The target is a DUF493 domain-containing protein from Sulfurimonas sp.

Target sequence: MDAQVKSEEKYAKLSIAYEGKKESELVCSTVDKIIAKYDIQPLTYTCNISDTKNVMVIEYQDDADRVVGDIFEEIIKTLDIPICD

Starting antibody Fv, with each chain numbered sequentially: VH: DVQLQESGPSLVKPSQTLSLTCSVTGDPSYVKILSWIRKFPGNRLEYMGFVNIDDYSEYNPSLKSRISITRDTSKNQYYLDLNSVTTEDTATYYCANMNLKYWGQGTLVTVSA VL: DIVLTQSPATLSVTPGNSVSLSCRASQSVYSFLHWYQQKSHESPRLLIKYASKLLSGIPSRFSGSGSGTDFTLSINSVETEDFGMYFCQQDSRLLLTFGGGTKLEIK

Predicted complex (target, then binder):
């Protein structure tokens, strides 16, 4: 399970790569719970890369500020994803 | 400030492709994800889909076989193509940003023989 | 798909009276429910985000409440400028969906 963060002016995106049904249930439930704790709402969707590989994307616009960083950090920490960079 | 403006034909014949452009002026950083929405006669709103900054698009399943949403970053323009239209595609078409806060004025497209 | 059901379809009111508009979701959308006003020949105008957060510049006579599946938009002391269509919209999950709308008209 891997994650990437992309940010620009007024925009931030977290991409979470995962594989299989067990990881899918964990990723979806974790993201839903954490996002619901905050007043700002992302756009979320899943890209199917292959039959077993998926990427969940969480995108914030117009409300991208320091709180978005806290949201992404909480998701990464809760999913126990290794720190890259 | 950001302004969104839809443009394209107001009349399209059945079986043709409806093609619309959304032009973004002002500060384009307010529009990183662009959505298309349409309003039918009788006031029903339908979300059609979006395109993001990586050119990834997602579409309403009811439209998936005949819709394309794309963009040209050099022009700050976004495009809607809807193939094989029927009279049931007659609607006012809007572009809007991701959280549906900034909307274009809307353009009425009539599909008629 | 998450279906949003708005009631009533039409609401007739005398200016100065208060009204409440209902939006019900077919499954929980948590607080990811937003309210729009649309007057004739205009684009939708966002009034309330996240069920109850009033946008800057919207009169304080507008308020929203609810979470999960049952949501209410309230207008305290309706003014003549408030007549038009009102829509709820959810973005808890794709596909983003809208309610069928409530028409607020003068009695």
């Amino acid at each position: 399970m891997d994650a990437q963060v992309k940010s620009e002016e007024k925009y931030a995106k977290l991409s979470i790569a995962y594989e299989g049904k067990k990881e899918s249930e964990l990723v979806c439930s974790t993201v839903d719970k954490i996002i619901a704790k905050y007043d700002i709402q992302p756009l979320t969707y899943t890209c199917n890369i292959s039959d077993t590989k998926n990427v969940m994307v969480i995108e914030y616009q117009d409300d991208a500020d320091r709180v978005v960083g806290d949201i992404f950090e909480e998701i990464i920490k809760t999913l126990d994803i290794p720190i890259c960079d | 400030d950001v302004q969104l403006q839809e443009s394209g034909p107001s009349l399209v014949k059945p079986s043709q492709t409806l093609s619309l452009t959304c032009s973004v002026t002002g500060d384009p950083s307010y529009v990183k994800i662009l959505s298309w929405i349409r309003k039918f006669p009788g006031n029903r709103l339908e979300y059609m889909g979006f395109v993001n900054i990586d050119d990834y698009s997602e579409y309403n399943p009811s439209l998936k076989s005949r819709i394309s949403i794309t963009r040209d970053t050099s022009k700050n323009q976004y495009y809607l193509d809807l193939n094989s239209v029927t009279t049931e595609d007659t609607a006012t078409y809007y572009c809007a940003n991701m959280n549906l806060k900034y909307w274009g004025q809307g353009t009425l497209v009539t599909v008629s023989a | 798909d998450i279906v949003l059901t708005q009631s009533p379809a039409t609401l007739s009111v005398t200016p100065g009276n208060s009204v409440s508009l209902s939006c019900r979701a077919s499954q929980s959308v948590y607080s990811f429910l937003h309210w729009y006003q649309q007057k004739s020949h205009e684009s939708p105008r966002l009034l309330i985000k996240y069920a109850s957060k009033l946008l800057s510049g919207i009169p304080s006579r507008f308020s929203g409440s609810g979470s999960g599946t049952d949501f209410t938009l309230s207008i305290n002391s309706v003014e003549t400028e408030d007549f038009g269509m009102y829509f709820c919209q959810q973005d808890s999950r794709l596909l983003l969906t809208f309610g069928g709308g409530t028409k607020l008209e003068i009695k």

Every structure and outcome here is a computer model's prediction about the interface, not a laboratory measurement.

Problem: With the starting design as the baseline, what does heavy I53L do?

Solution: It is predicted to be deleterious. Heavy Ile53, in CDR-H2, packs against target Lys6 and Tyr11, whereas the leucine variant cannot be placed on the target with confidence. Leucine is similarly hydrophobic but branches farther from the backbone, so shape may matter in this loop as it stands. The baseline keeps isoleucine.

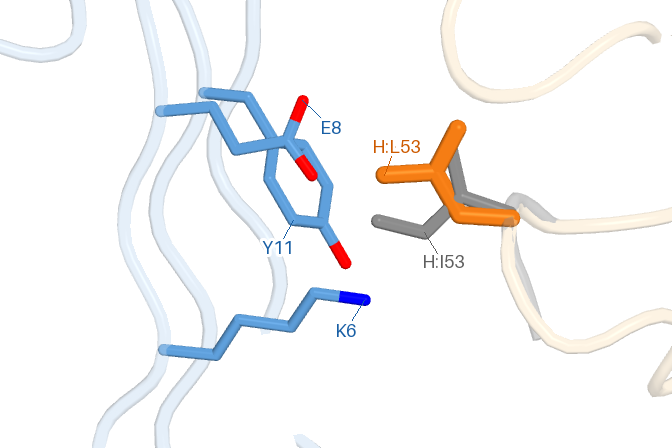
Heavy I53L beside target Lys6, Glu8 and Tyr11, with the old side chain gray, the new one orange and target residues blue. Throughout, dashed lines are the polar contacts of just the one model drawn; the text follows the consensus of the predictions, so the two can differ.

Problem: How does a variant combining heavy K101T, light S92Y and light L94N fare?

Solution: Predicted binding is essentially unchanged. Heavy position 101 makes no stable contact either way, and light position 94 only grazes target Leu43, Thr44 and Tyr45. Light Ser92 brushes target Gln41, while the longer tyrosine packs and hydrogen-bonds with target Asp32. Heavy Asn99 also gains a hydrogen bond to the target Gln61 backbone. These additions bring no net benefit, and the baseline stands.

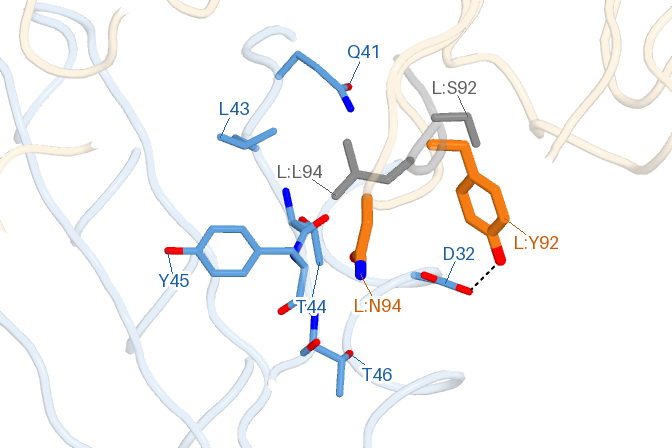
Light L94N and S92Y with target Asp32, Gln41, Leu43, Thr44 and Tyr45.

Problem: What happens with heavy K32L in CDR-H1?

Solution: Predicted binding is sharply reduced. Heavy Lys32 forms a salt bridge with target Glu8, packs on Tyr11 and Gln61, and makes a backbone hydrogen bond with Gln61. Leucine offers a hydrocarbon surface but no charge, and the variant has no reliable pose. Losing the partner for Glu8 is a likely cause. Lysine stays.

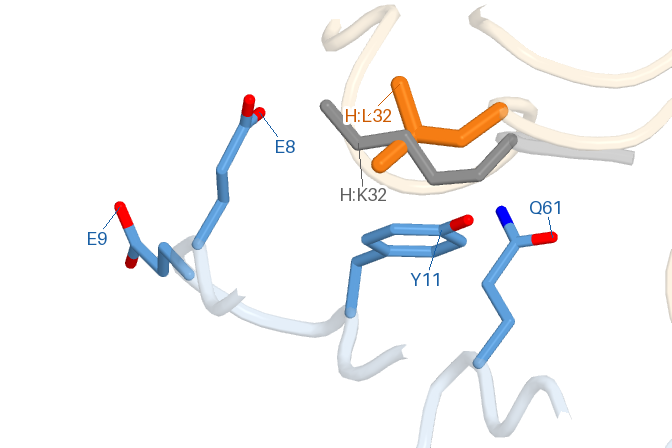
Heavy K32L with target Glu8, Glu9, Tyr11 and Gln61.

Problem: What is the effect of heavy K101V in CDR-H3?

Solution: The mutation is predicted to be neutral. Neither lysine nor valine holds a contact with the target, which probably explains why charge and length count for little here. It is not adopted.

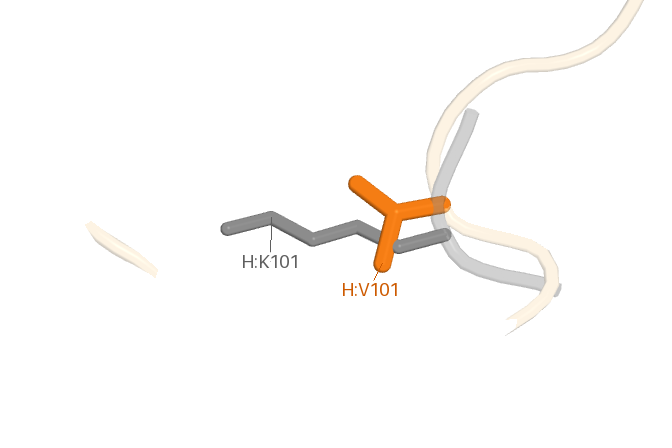
Heavy K101V, with no target residue near enough to draw.

Problem: How do heavy Y56D, light D91R and light L94S perform together?

Solution: The combination is predicted to be beneficial and becomes the baseline. Heavy Asp56 keeps the tyrosine's packing on target Tyr45 but loses Cys47. Light Arg91, in CDR-L3, retains the backbone hydrogen bond with target Gln41 and packs on Leu43, where aspartate packed on Gln41. Light Ser94 only skims target Thr44. Meanwhile, heavy Met98 reaches target Pro42, and heavy Asn99 bonds to the Gln61 backbone.

Replacing an acid with a long, positive side chain may suit this acidic target, but no single mutation can be credited.

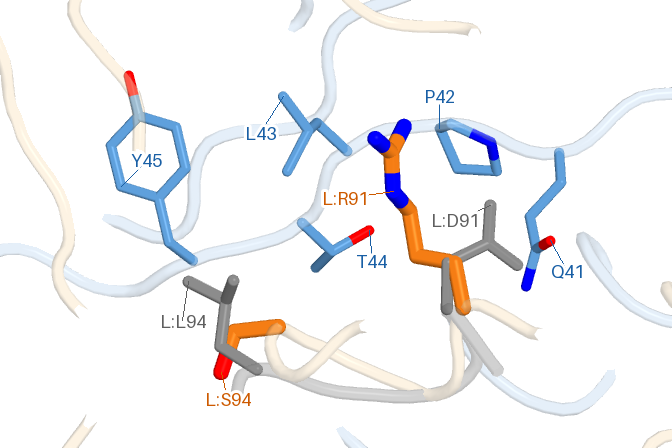
Light D91R and L94S along target Gln41, Pro42, Leu43, Thr44 and Tyr45.

Problem: What follows from heavy I53L, D55G and D56Y, all in CDR-H2?

Solution: Predicted binding is greatly improved, and all three mutations enter the baseline. The restored heavy Tyr56 packs on both target Tyr45 and Cys47. Heavy Leu53 packs on target Tyr11, just as isoleucine does in the preceding baseline, and heavy position 55 has no stable contact before or after.

Two negative charges disappear, and glycine may let the loop bend differently, though their separate contributions are unknown. I53L is predicted to be deleterious alone in the starting design, so its effect may depend on its neighbors.

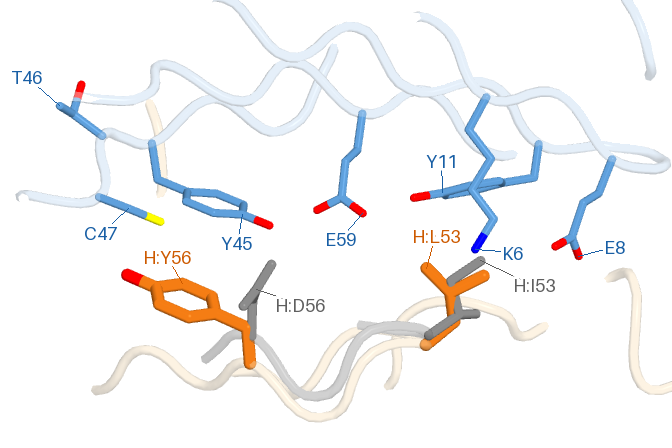
Heavy I53L and D56Y near target Lys6, Tyr11, Tyr45 and Cys47.

Problem: What does heavy I33M do in CDR-H1?

Solution: It is predicted to be deleterious. Heavy Ile33 packs on target Tyr11, Leu43 and Glu59 and makes a backbone hydrogen bond with Gln61. Methionine keeps only the Leu43 and Glu59 packing. Heavy Ser29 and Lys32 also lose their backbone bonds with target Gln61, and heavy Glu58 leaves Tyr45, although light Ser94 gains Leu43. The compact, branched isoleucine probably helps seat the whole loop, and it is retained.

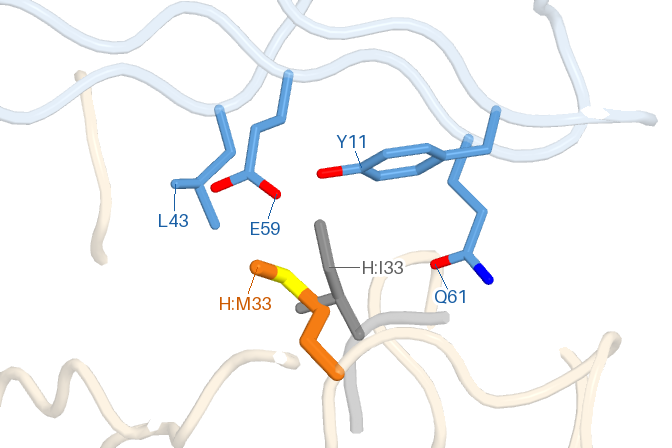
Heavy I33M among target Tyr11, Leu43, Glu59 and Gln61.

Problem: How does the variant with heavy S29N, heavy N99Y and light R91A compare?

Solution: Predicted binding is strongly reduced. Heavy Asn29 adds a hydrogen bond to target Glu9 and packing on Lys10, but gives up serine's backbone bond with Gln61. Heavy Tyr99 keeps its bond to the target Gln61 backbone and adds packing on Gln61 and Asp62. Light Ala91 packs on target Gln41, losing arginine's backbone bond there and its reach to Leu43. The losses may outweigh the gains, though the blame cannot be divided. The baseline is kept.

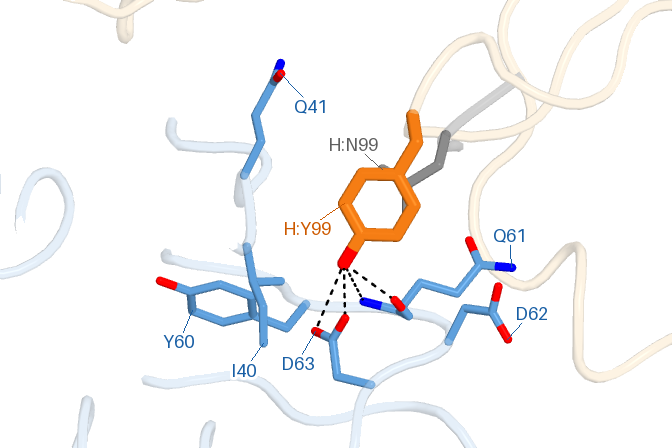
Heavy N99Y near target Tyr60, Gln61, Asp62 and Asp63.

Problem: What is the result of heavy D54Y in CDR-H2?

Solution: Predicted binding is reduced. Heavy Asp54 forms salt bridges with target Lys6 and Lys13, and tyrosine trades both for packing on Tyr11 and Lys13. Although the target is acidic overall, this patch is positive and appears to prefer a carboxylate to a neutral ring. Aspartate remains.

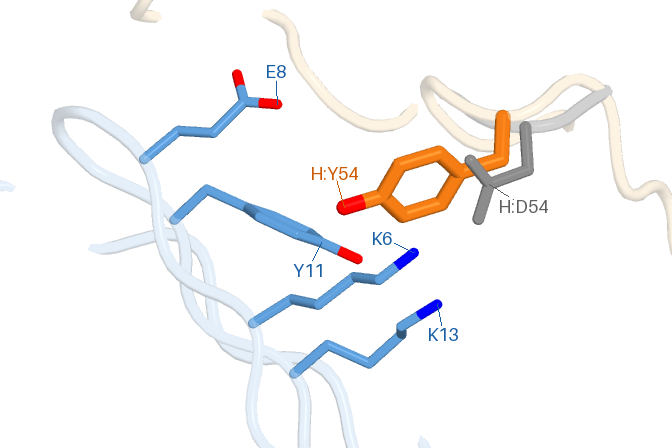
Heavy D54Y facing target Lys6, Tyr11 and Lys13.

Problem: How does heavy Y56M affect the design?

Solution: The change is predicted to be neutral. Heavy Met56 still packs on target Tyr45, though no longer on Cys47. Light Arg91 gains packing on target Gln41, while heavy Met98 loses Tyr60 and Gln61. A flexible hydrophobic chain seems an adequate substitute for the ring, but the baseline keeps tyrosine.

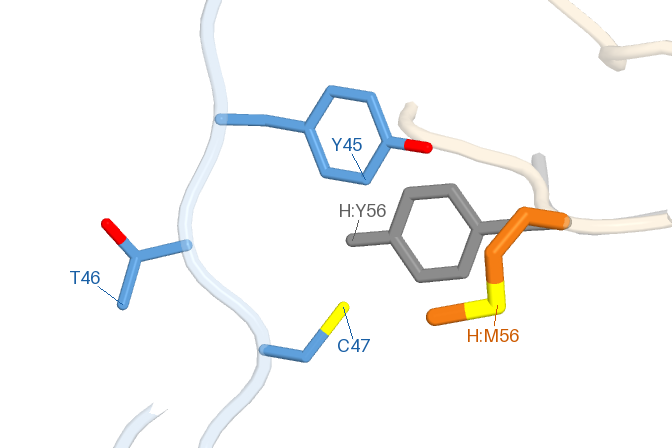
Heavy Y56M beside target Tyr45, Thr46 and Cys47.

Problem: What comes of combining heavy F50N, E58D and M98T?

Solution: This variant is predicted to be highly deleterious, and its placement on the target is uncertain. In the baseline, heavy Phe50 covers target Leu43 and Tyr45, heavy Glu58 rests on Tyr45, and heavy Met98 packs on Pro42, Leu43, Tyr60 and Gln61. All three replacements are smaller, and two turn hydrophobic side chains polar. That plausibly uncovers a largely nonpolar patch, though no one mutation is isolated. None is kept.

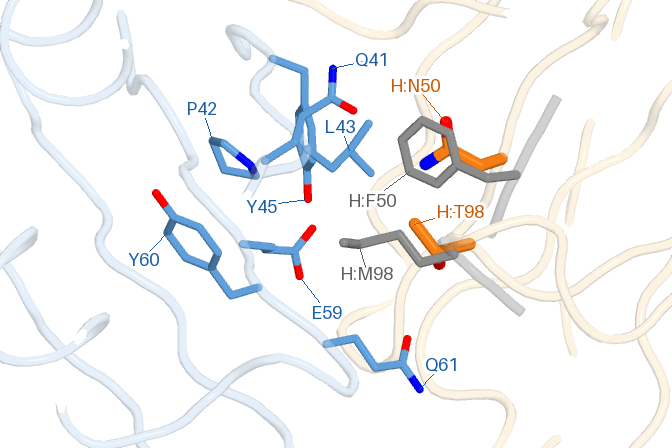
Heavy M98T and F50N around target Pro42, Leu43, Tyr45, Tyr60 and Gln61.

Problem: What about heavy I33V and M98R together with light R93G?

Solution: Predicted binding is much reduced, and again no dependable pose emerges. Heavy Val33 is shorter than the isoleucine that spans target Tyr11, Leu43 and Glu59. Heavy Arg98 puts a charge where methionine meets target Pro42 and Leu43. Light Gly93 removes the side chain that forms a salt bridge with target Asp32 and packs on Thr44. Any of these could contribute, and the baseline stands.

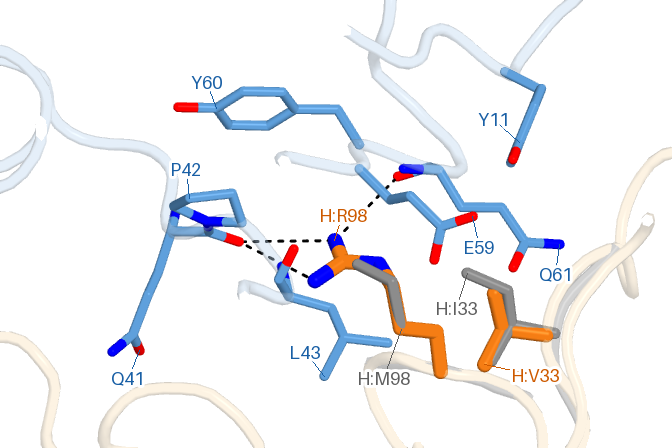
Heavy M98R and I33V near target Tyr11, Pro42, Leu43, Glu59 and Gln61.

Problem: What does heavy Y30N do in CDR-H1?

Solution: Predicted binding is about unchanged. Heavy Tyr30 packs on target Lys10, whereas asparagine hydrogen-bonds to it, and both make the backbone hydrogen bond with Gln61. Lysine has a hydrocarbon stem and a polar tip, which may be why either partner serves. Tyrosine is retained.

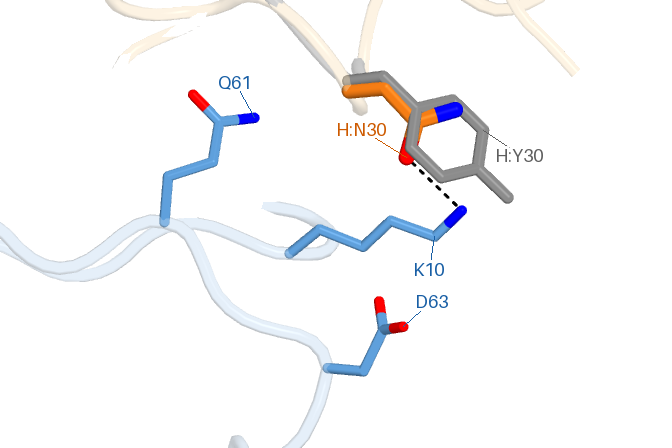
Heavy Y30N with target Lys10, Gln61 and Asp63.

Problem: How does heavy M98F fare in CDR-H3?

Solution: It is predicted to be strongly deleterious. Heavy Phe98 still packs on target Pro42, Leu43 and Gln61 but misses Tyr60. Heavy Ser29 loses its contacts with target Glu9 and Gln61, and heavy Phe50 loses Tyr45. Hydrophobicity alone seems insufficient: the rigid ring may displace neighboring loops where methionine can bend to fit. Methionine stays.

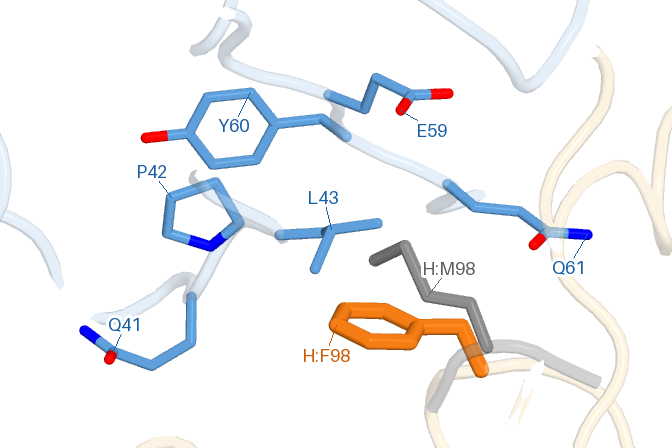
Heavy M98F among target Pro42, Leu43, Tyr60 and Gln61.

Problem: What is the effect of light R91K?

Solution: Predicted binding is greatly reduced. Light Lys91 keeps the backbone bond with target Gln41, packs on that residue and adds a hydrogen bond to the Pro42 backbone. However, it loses arginine's packing on target Leu43, and heavy Ser29 loses its bond with Gln61. The charge is the same, so arginine's reach and flat guanidinium group probably matter. Arginine is kept.

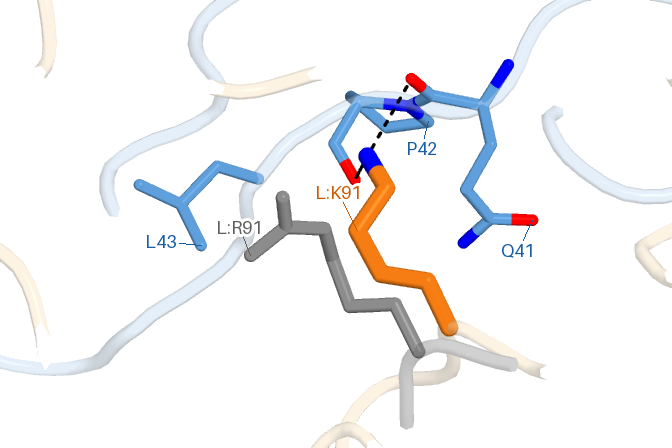
Light R91K against target Gln41, Pro42 and Leu43.

Problem: What happens with light Y30K in CDR-L1?

Solution: The mutation is predicted to be markedly deleterious. Light Tyr30 packs on target Ala36, which lysine hardly reaches. Heavy Ser29 also loses target Glu9, and heavy Ile33 its backbone bond with Gln61. Heavy Asn97 gains a hydrogen bond to target Asp62, and heavy Asp27 no longer sits near the like-charged Glu9. These distant changes suggest a shifted pose, since the small local loss hardly explains so large an effect. The baseline keeps tyrosine.

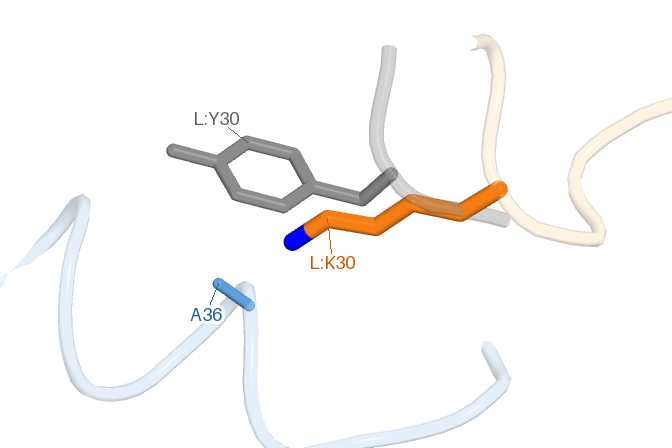
Light Y30K next to target Ala36.

Problem: What does light S92D do in CDR-L3?

Solution: It is predicted to be beneficial and joins the baseline. Neither serine nor aspartate holds a contact with the target. The neighboring light Arg91 gains packing on target Gln41, while light Lys53 loses Asp39. Aspartate might help position the arginines on either side of it, but the contacts do not clearly explain the gain.

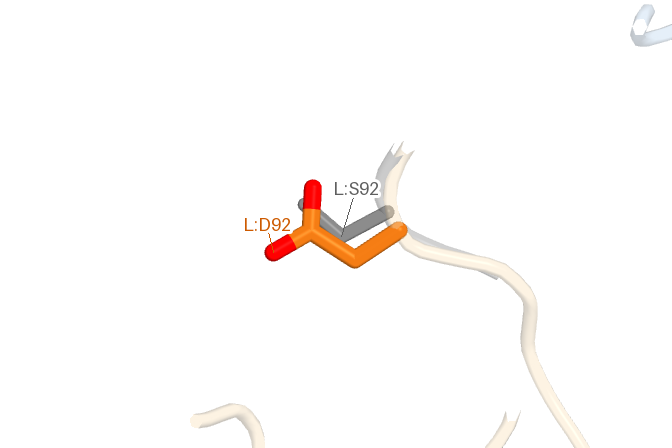
Light S92D, with no target residue close enough to be shown.

Problem: How do heavy Y30H, heavy Y56F and light R91L perform together?

Solution: Predicted binding is reduced. Each replacement preserves its predecessor's contacts: heavy His30 with target Lys10 and Gln61, heavy Phe56 with Tyr45 and Cys47, and light Leu91 with Gln41 and Leu43. Heavy His30 also bonds to target Asp62, and light Ser94 gains Leu43. Elsewhere, heavy Glu58 loses target Tyr45, heavy Met98 loses Tyr60, and heavy Asn99 loses its bond to the Gln61 backbone. Those losses or the missing arginine charge may be responsible, but the mutations cannot be separated. The baseline stands.

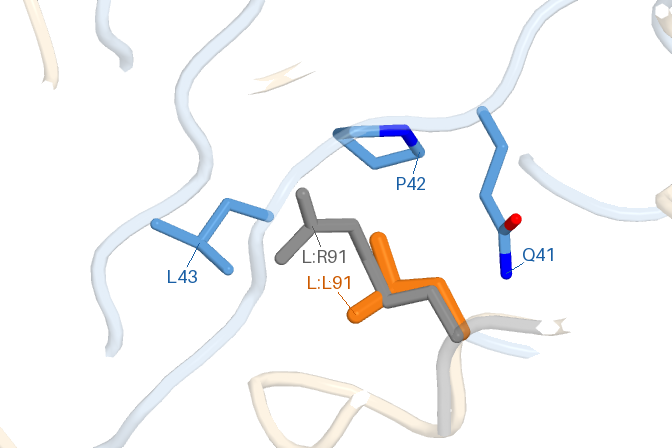
Light R91L against target Gln41, Pro42 and Leu43.

The best design overall differs from the start by heavy I53L and D55G and light D91R, S92D and L94S. Its modelled interface is confident, and its predicted binding is greatly improved.

Final sequence: VH: DVQLQESGPSLVKPSQTLSLTCSVTGDPSYVKILSWIRKFPGNRLEYMGFVNLDGYSEYNPSLKSRISITRDTSKNQYYLDLNSVTTEDTATYYCANMNLKYWGQGTLVTVSA VL: DIVLTQSPATLSVTPGNSVSLSCRASQSVYSFLHWYQQKSHESPRLLIKYASKLLSGIPSRFSGSGSGTDFTLSINSVETEDFGMYFCQQRDRSLLTFGGGTKLEIK

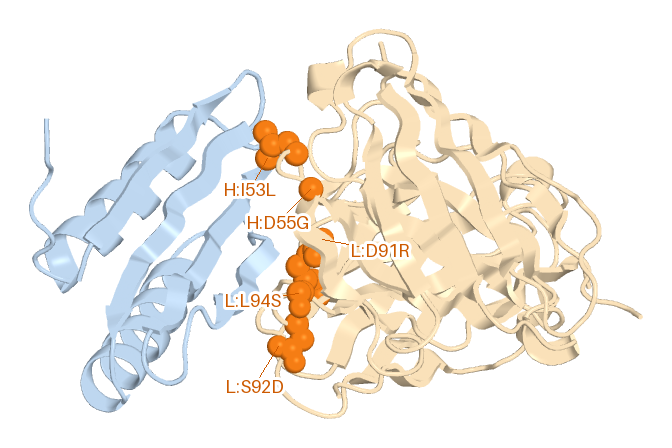
The whole final complex, with the target pale blue, the binder pale orange and side chains that differ from the start as orange spheres.

The predictions favor well-fitted hydrophobic side chains over target Leu43 and its neighbors: branched heavy Ile33, flexible heavy Met98 and aromatic heavy Phe50, with tyrosine or methionine at heavy 56 against target Tyr45. Around this patch they favor matched charges, pairing heavy Lys32 with target Glu8, heavy Asp54 with target Lys6 and Lys13, and light Arg93 with target Asp32. They also favor light Arg91 across target Gln41 and Leu43, tyrosine over lysine at light 30, and intact backbone hydrogen bonds between CDR-H1 and target Gln61. Glycine at heavy 55 and aspartate at light 92 belong to the best design without steadily touching the target, while heavy 30 and 101 tolerate the single mutations tried.

The changes to avoid, on these predictions, are removing salt bridges, putting a rigid ring or polar group at heavy 98, and gaining a local contact at the expense of the bonds to target Gln61. Even conservative swaps, such as lysine for arginine at light 91, can be costly in the model.